Designing a minibinder against bacterial cytidine deaminase

The target, a bacterial cytidine deaminase: MINDRELIKNALEAQKQSYSPYSNFSVGAALLTESNKIFKGCNVENAAFTPTNCAERTAFFKAISEGERKFKAIAIVGGRLGEKKKVAEEFCSPCGVCLQVMIEFCDKETFEIIVAKNVQEYESYKLKDLLPVSFGEKFLK

The starting design, a 74-residue helical minibinder: QNERILRLIEEYKYLMQGSPEDRKKAYELAKEIVKEIKKIKDKEIKKNFLLYLNYYSDSRSSYLISNEMLEVIR

Predicted structure:
């Protein structure tokens, strides 16, 4: 209960520090550890493309560098930067790079990924729900 | 048709492992792949393609994929 909306609020705070001049897409993330610590991250883009770091990875690397290894959930907020309304409230799912980081440190059956527009409008998925199952022959059936 | 989409995703994966220029080409290819995936009527097949493409995406390609993917996994 309190964890989902509280975590989303932290992701919204993190989003304010986003550096996204190339995509114009601002993302914030809040990572909840098993020890109930919250690590925030925002996307930090780079002109060279490859050094770009997503909000989720920023949060994970901070937590890991402080010795955390077990995680419960992550909240992700995102949206385009617009003049009419600061940052648009859009659902933003993790990219593959960030999913691969999550697989490294999280149990795909239990780790919760919360994608939120705001503290009132959000959806929760298990890590496994965002991973591919199998390919090739299954796509041909 | 589904075989063609799978081959395009494999090309995307290859480009994503390359130079910055290759990654820019991958982004443009992702636009085309999403366009083709949107034509698929079978929701489960569409979902599987979107999840597969997204798993090998970076953040910028993911912004192209996210709305369509979330719509089918709901």
């Amino acid at each position: 209960m309190i964890n989902d909306r509280e975590l989303i609020k932290n992701a919204l705070e993190a989003q304010k520090q986003s550096y996204s001049p190339y995509s114009n897409f601002s993302v914030g993330a809040a990572l909840l550890t098993e020890s109930n610590k919250i690590f925030k991250g925002c996307n930090v883009e780079n002109a060279a493309f490859t050094p770009t770091n997503c909000a989720e990875r920023t949060a994970f690397f901070k937590a890991i560098s402080e010795g955390e290894r077990k995680f419960k959930a992550i909240a992700i907020v995102g949206g385009r930067l617009g003049e009419k309304k600061k940052v648009a409230e859009e659902f933003c799912s993790p990219c593959g790079v960030c999913l691969q980081v999550m697989i490294e440190f999280c149990d795909k059956e239990t780790f919760e990924i919360i994608v939120a527009k705001n503290v009132q409008e959000y959806e929760s998925y298990k890590l496994k729900d965002l991973l591919p199952v199998s390919f090739g022959e299954k796509f041909l059936k | 048709q589904n075989e063609r989409i799978l081959r395009l995703i494999e090309e995307y994966k290859y480009l994503m492992q390359g130079s910055p220029e290759d990654r820019k080409k991958a982004y443009e290819l992702a636009k085309e792949i999403v366009k083709e995936i949107k034509k698929i009527k079978d929701k489960e097949i569409k979902k599987n393609f979107l999840l597969y493409l997204n798993y090998y995406s970076d953040s910028r390609s993911s912004y192209l994929i996210s709305n369509e993917m979330l719509e089918v996994i709901r």

The site centres on target residues 91–100, where several backbone groups are available for hydrogen bonding. Binder helix 3 lies on a largely nonpolar stretch running from target L130 to F139, and the following loop meets target G96 and V97. Helix 4 runs past target F25, S93 and Y125, while helix 2 touches target F49. All structures and binding effects here are computed, and none has been measured in the laboratory.

1. Judged against the starting design, the variant with L51I and Y55A has a far looser predicted hold on the target. In helix 3, Y55 packs against target Q100, I103, L131 and P132, and its backbone hydrogen-bonds to Q100; alanine reaches only P132. Isoleucine at 51 also gives up target L130. Stripping this mostly nonpolar patch probably explains the loss, though the two edits cannot be separated.

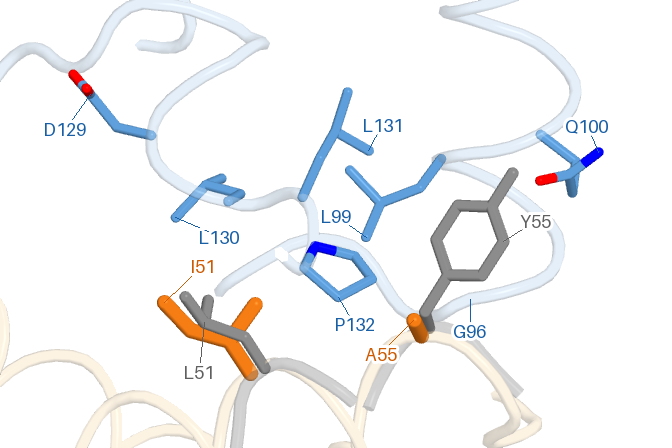
Binder edits Y55A and L51I near target Q100, L130, L131 and P132, with old side chains gray, new ones orange and target residues blue. In every panel, a dashed line is a polar contact in that particular model; some don't hold up in repeat predictions, and the text doesn't count them.

2. With S59P and S62Y, the modelled association deteriorates. Proline in the loop settles against target T52, C54, C95 and V97, and tyrosine in helix 4 extends position 62's contact from target C95 to C92 and S93. However, binder Y63 loses target V27 and C92, so the added bulk may simply displace a neighbour.

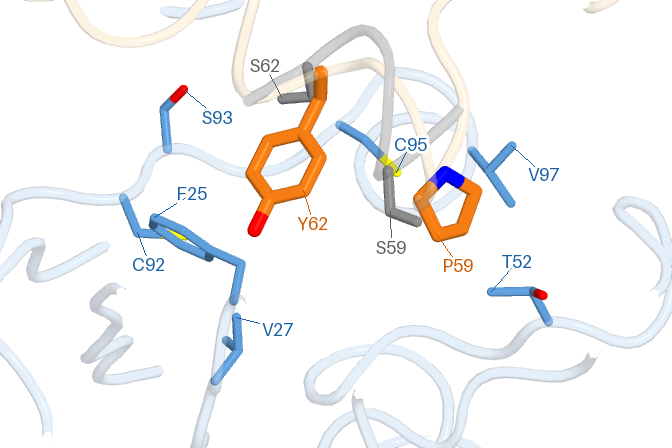
S62Y and S59P beside target T52, C92, S93, C95 and V97.

3. Two edits are made to helix 4, R60W and M69N, and the predicted result is a steep decline in binding. R60 lies against target Y22 and F49 and hydrogen-bonds to the backbone of N46. Tryptophan shifts toward target E45 and T52 and bonds to the F49 backbone instead, while binder S57 loses a hydrogen bond to target G96. Residue 69 is marginal to the interface either way, so I suspect the rigid ring substitutes poorly for a flexible arginine.

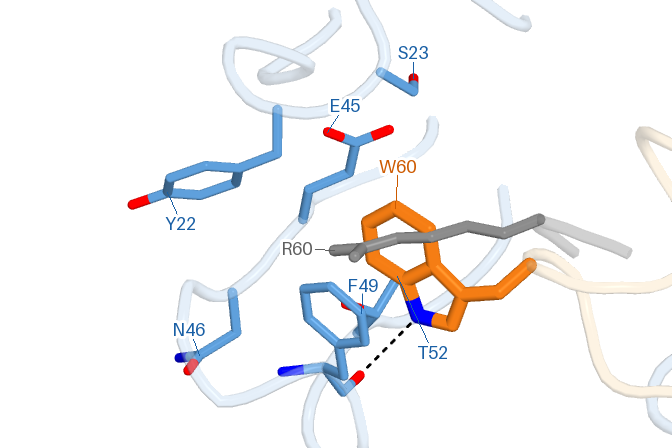
R60W among target Y22, E45, N46, F49 and T52.

4. The computed outcome of Y55E and D58Y for engagement of the target is a large loss. The model cannot place this variant reliably, so there are no new contacts to interpret. Plausibly, a carboxylate is unwelcome on the nonpolar surface Y55 covers, and tyrosine may crowd the loop where D58 only grazes target F49, C95 and V97.

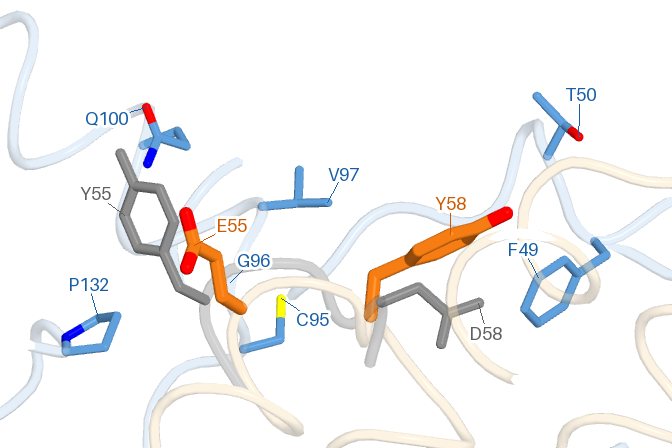
Y55E and D58Y, shown with target F49, C95, V97, Q100 and P132.

5. With N54M and Y63F in place, the binder is predicted to underperform the working design, still the starting sequence. Phenylalanine keeps the tyrosine's packing on target S23, F25, V27 and C92. Methionine, in helix 3, touches target C95 and retains the main-chain bond to G96, but cannot reproduce the asparagine's hydrogen bond to the P94 backbone. That missing bond is the likelier cost.

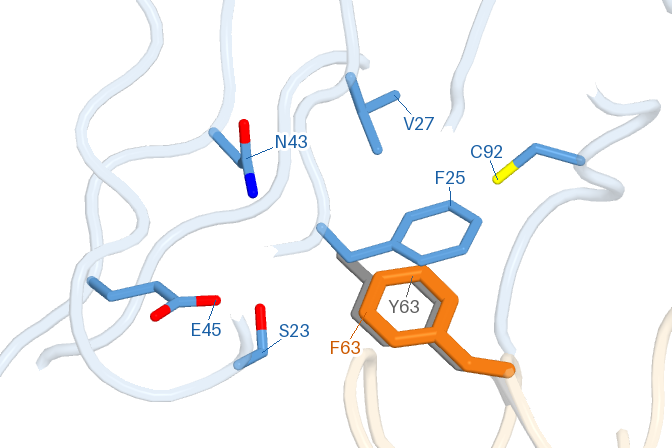
Y63F against target S23, F25, V27 and C92.

6. The binder with N54M and Y63R also underperforms the working design in predicted binding. The bond to target P94 is again absent, arginine at 63 contacts only target F25, and binder R60 loses its bond to target N46. Two quite different residues at 63 give a similar decline, which points toward the shared N54M without proving it.

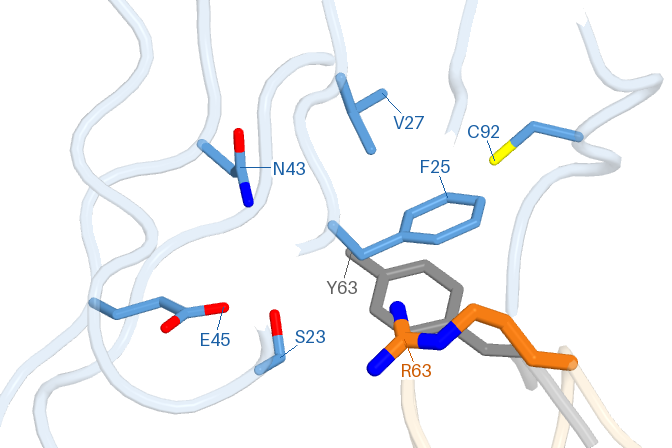
Y63R near target S23, F25, V27 and C92.

7. Judged against the working design, the D58E and S62L variant has a much looser computed hold. Glutamate skims the same target residues as aspartate, and leucine, like serine, touches target C95. Nearby, binder S57 loses a bond to target G96, and binder Y63 leaves target S23. The larger side chains may unsettle the loop while adding nothing, though these modest changes hardly account for so large a drop.

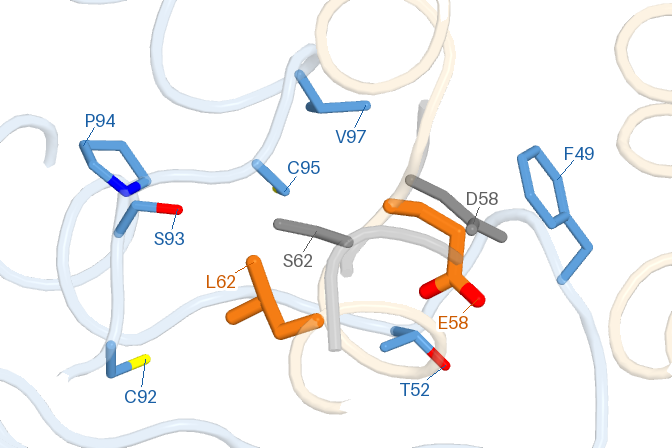
S62L and D58E around target F49, C92, C95 and V97.

8. With D58Y and S66N, the predicted association deteriorates sharply. Locally both look productive: tyrosine packs on target F49 and V97, and asparagine keeps the serine's bonds to target S93 while adding one to the F91 backbone. But binder S57 loses a bond to target G96, and in helix 4 Y63 loses target C92 and L70 loses target Y125. The extra volume seems to be accommodated at the neighbours' expense.

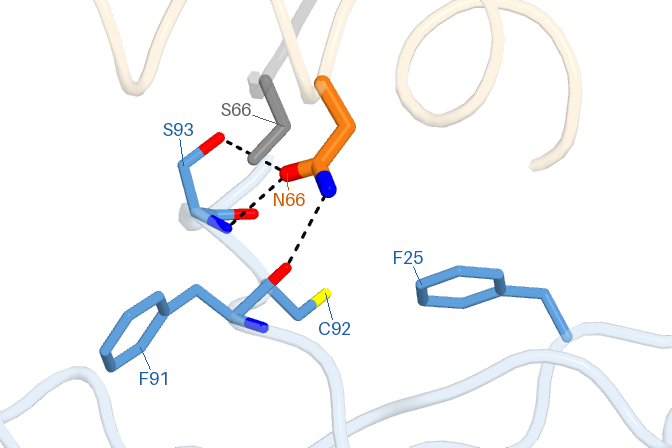
S66N beside target F91, C92 and S93.

9. The edits here are Y52F and S66A, and the computed outcome for binding is a decline. Phenylalanine in helix 3 stays on target F135 but loses F139. Alanine has no hydroxyl, so the hydrogen bonds from position 66 to target S93 disappear, and the S57 bond to target G96 goes too. Either edit could be responsible.

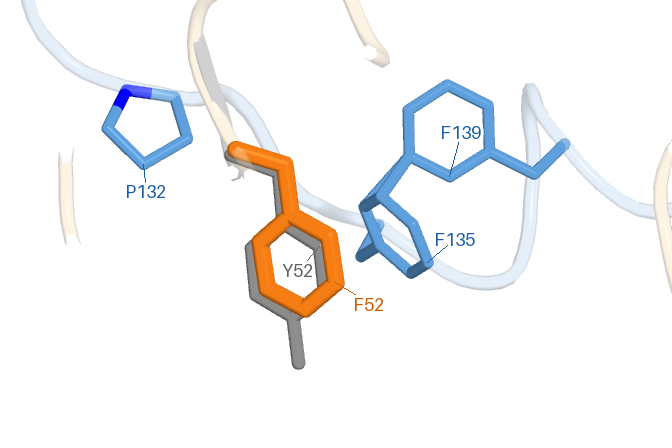
Y52F with target P132, F135 and F139.

10. The predicted outcome of P20D and R23K for engagement of the target is an improvement. In helix 2, P20 only brushes target A48, whereas aspartate packs against A48 and F49 and hydrogen-bonds to the F49 backbone. Lysine keeps the arginine's contact with F49 and adds a bond to target T50, and binder R60 gains a salt bridge with target E45. Polar anchoring of this target loop probably helps. Both edits enter the working design.

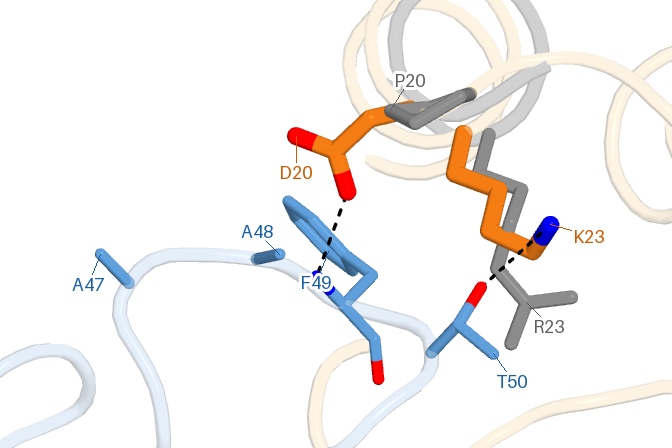
R23K and P20D at target A48, F49 and T50.

11. With K13R and L51F in place, the binder is predicted to fall far short of the working design. K13, in helix 1, only skims target F135, and arginine finds no stable partner. Phenylalanine at 51 retains target L130 and P132 but loses L131, and the new R60 salt bridge disappears. Like isoleucine earlier, it covers only part of the surface leucine spans, suggesting that shape matters here as well as hydrophobicity.

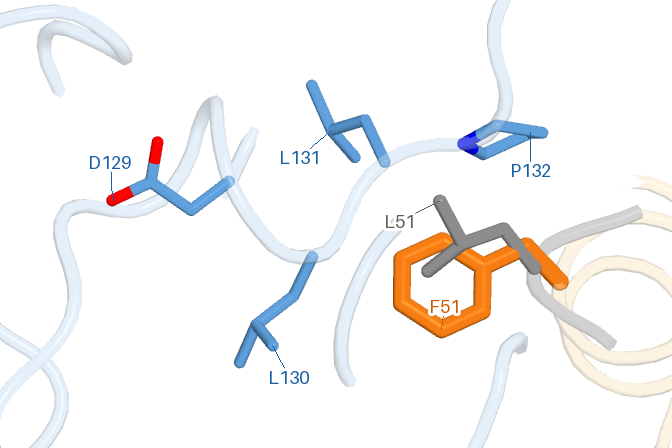
L51F against target L130, L131 and P132.

12. The binder with E10D and D58Y badly underperforms the working design in modelled binding. Shortening residue 10 removes only a glancing contact with target F135. Tyrosine at 58 again packs on target F49 and V97, while binder R60 loses its bridge to target E45. Every variant replacing D58 has fared much worse, whatever the accompanying edit, so the loop probably needs this short side chain despite its slight contact with the target.

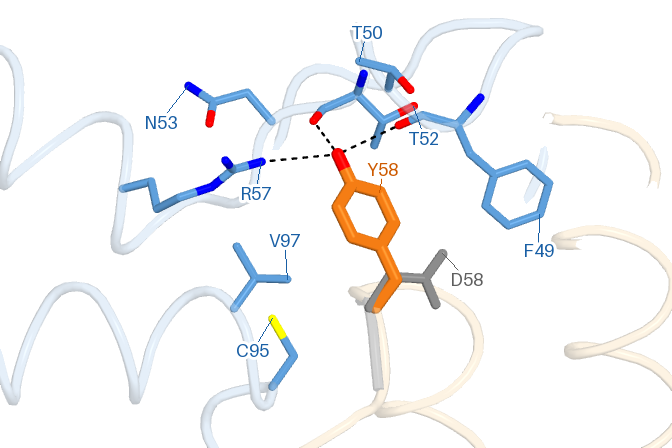
D58Y near target F49, T50, C95 and V97.

13. Judged against the working design, the Y55W and Y63L variant has a firmer predicted hold. Tryptophan covers target L99, Q100, L131 and P132, giving up I103 but restoring the backbone bond to Q100. Leucine keeps only target F25, shedding the tyrosine's other packing and a bond to target N43. The contacts alone do not explain the gain, although the broad indole may fit its patch better. The R60 salt bridge is lost here too, so it appears dispensable. Both edits are carried forward.

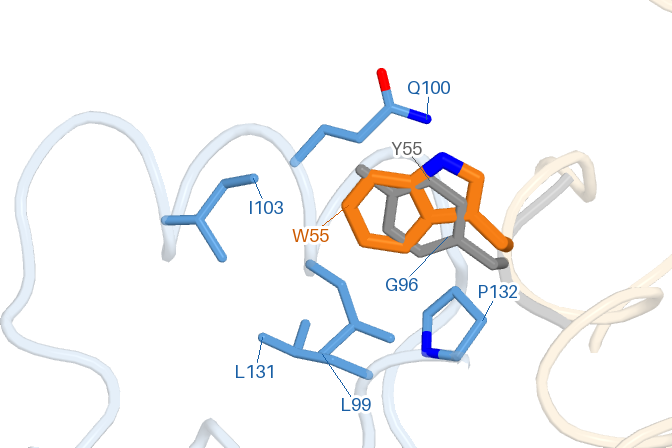
Y55W over target L99, Q100, I103, L131 and P132.

14. With D20Y and I73Y, the computed association deteriorates greatly. Tyrosine at 73, late in helix 4, keeps target Y125 and L130 and adds a bond to the D129 backbone. Tyrosine at 20 forfeits the aspartate's bond to target F49, and binder K24 and Y27 both come away from that residue. Loosening of helix 2 looks the more likely cause.

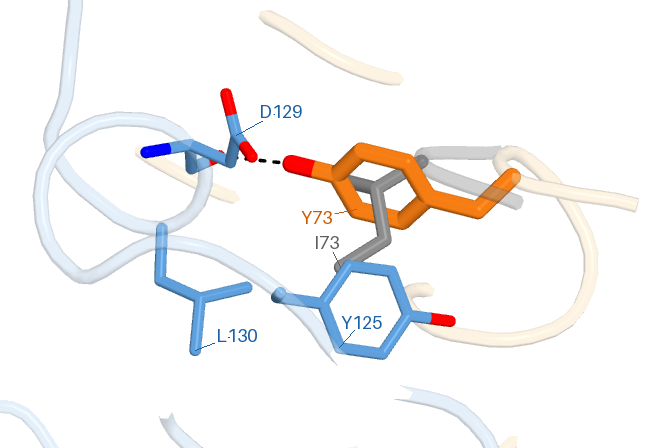
I73Y beside target Y125, D129 and L130.

15. The binder now receives N48Q and S62R, and the predicted outcome for binding is an improvement. Glutamine in helix 3 adds target F135 to the asparagine's contacts with V133 and F139. Arginine forms a salt bridge with target E56, packs along C92 and C95, and bonds to the S93 backbone, while binder S57 bonds again to target G96. Unlike tyrosine or leucine at 62, it offers a charge to pair with E56, which may be why its bulk is accepted. Both edits are kept, and they share the credit.

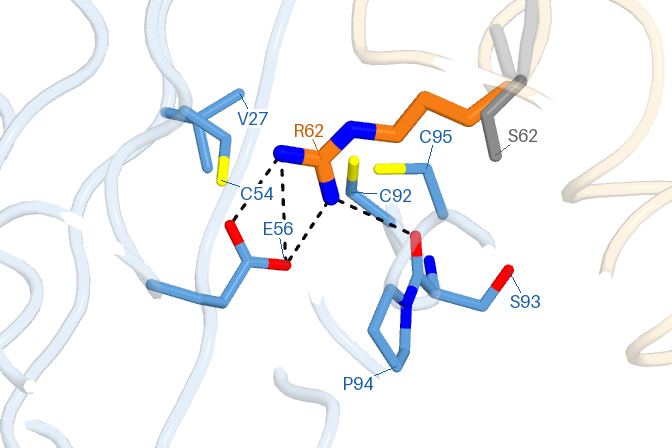
S62R with target E56, C92, S93 and C95.

16. The modelled outcome of K23R and I73L for engagement of the target is essentially no change. Arginine stays on target F49 but drops the bond to T50, which gains one from binder D20. Leucine keeps target Y125 and loses L130, while binder L70 picks up target V115. These exchanges may cancel, and they hint that D20 mattered more than K23 in variant 10. The working design stays as it is.

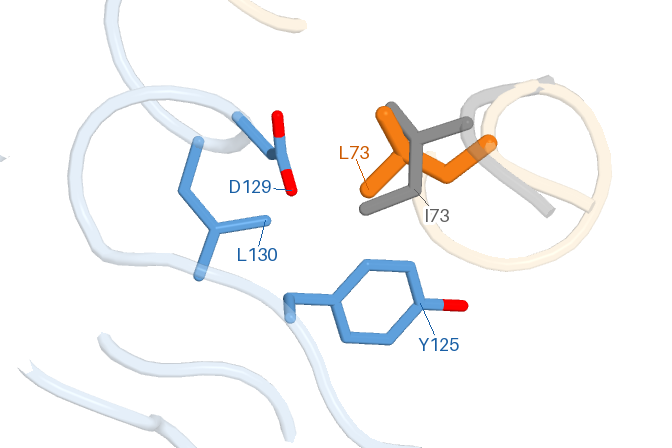
I73L near target Y125, D129 and L130.

17. With Y52F and R74L in place, the binder is predicted to underperform the working design. Phenylalanine contacts target F135 just as tyrosine does. At the C-terminus, leucine packs on target E123 and Y125 but cannot form the arginine's salt bridge with E123. Losing that charge pair is the obvious explanation, although Y52F has now appeared in both this decline and variant 9.

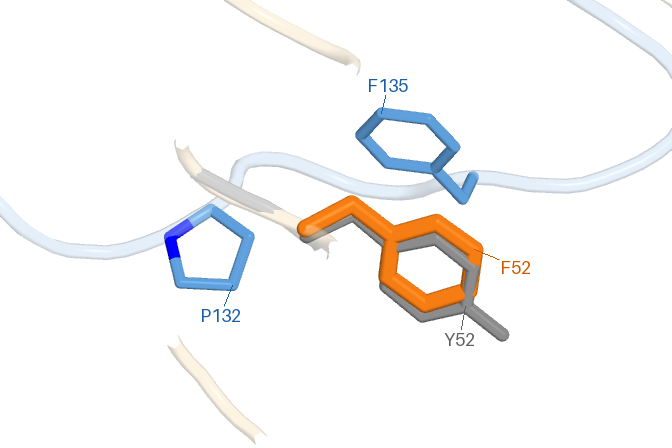
Y52F beside target P132 and F135.

The best design overall is variant 15, carrying P20D, R23K, N48Q, Y55W, S62R and Y63L. Its interface is modelled with confidence, and it is predicted to bind far better than the starting design.

Its sequence: QNERILRLIEEYKYLMQGSDEDKKKAYELAKEIVKEIKKIKDKEIKKQFLLYLNWYSDSRSRLLISNEMLEVIR

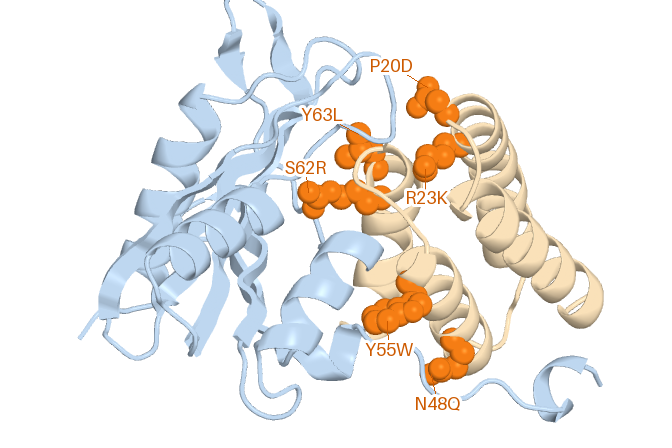
The final complex, with the target pale blue, the binder pale orange and side chains that differ from the start as orange spheres.

Because the edits came in pairs, individual preferences remain inferences. The predictions favor nonpolar cover of the target's L99 and L130–F139 surface, with leucine at binder position 51, a large aromatic such as tryptophan at 55, and Q48 and Y52 against target F135. At the centre they favor hydrogen bonding to the target backbone: binder N54 to P94 and G96, S57 to G96 and V97, and S66 to S93, with aspartate retained at 58.

Around that core, the predictions favor arginines at binder 62 and 74, paired with target E56 and E123, and at 60, reaching the target N46 backbone. The target's A48–T50 loop suits aspartate at binder 20 and either lysine or arginine at 23. Leucine suffices at 63 against target F25, and isoleucine or leucine serves at 73 against target Y125. They argue against a small or acidic residue at 55, a longer one at 58, uncharged bulk at 60 or 62, and trading an existing hydrogen bond or salt bridge for more packing.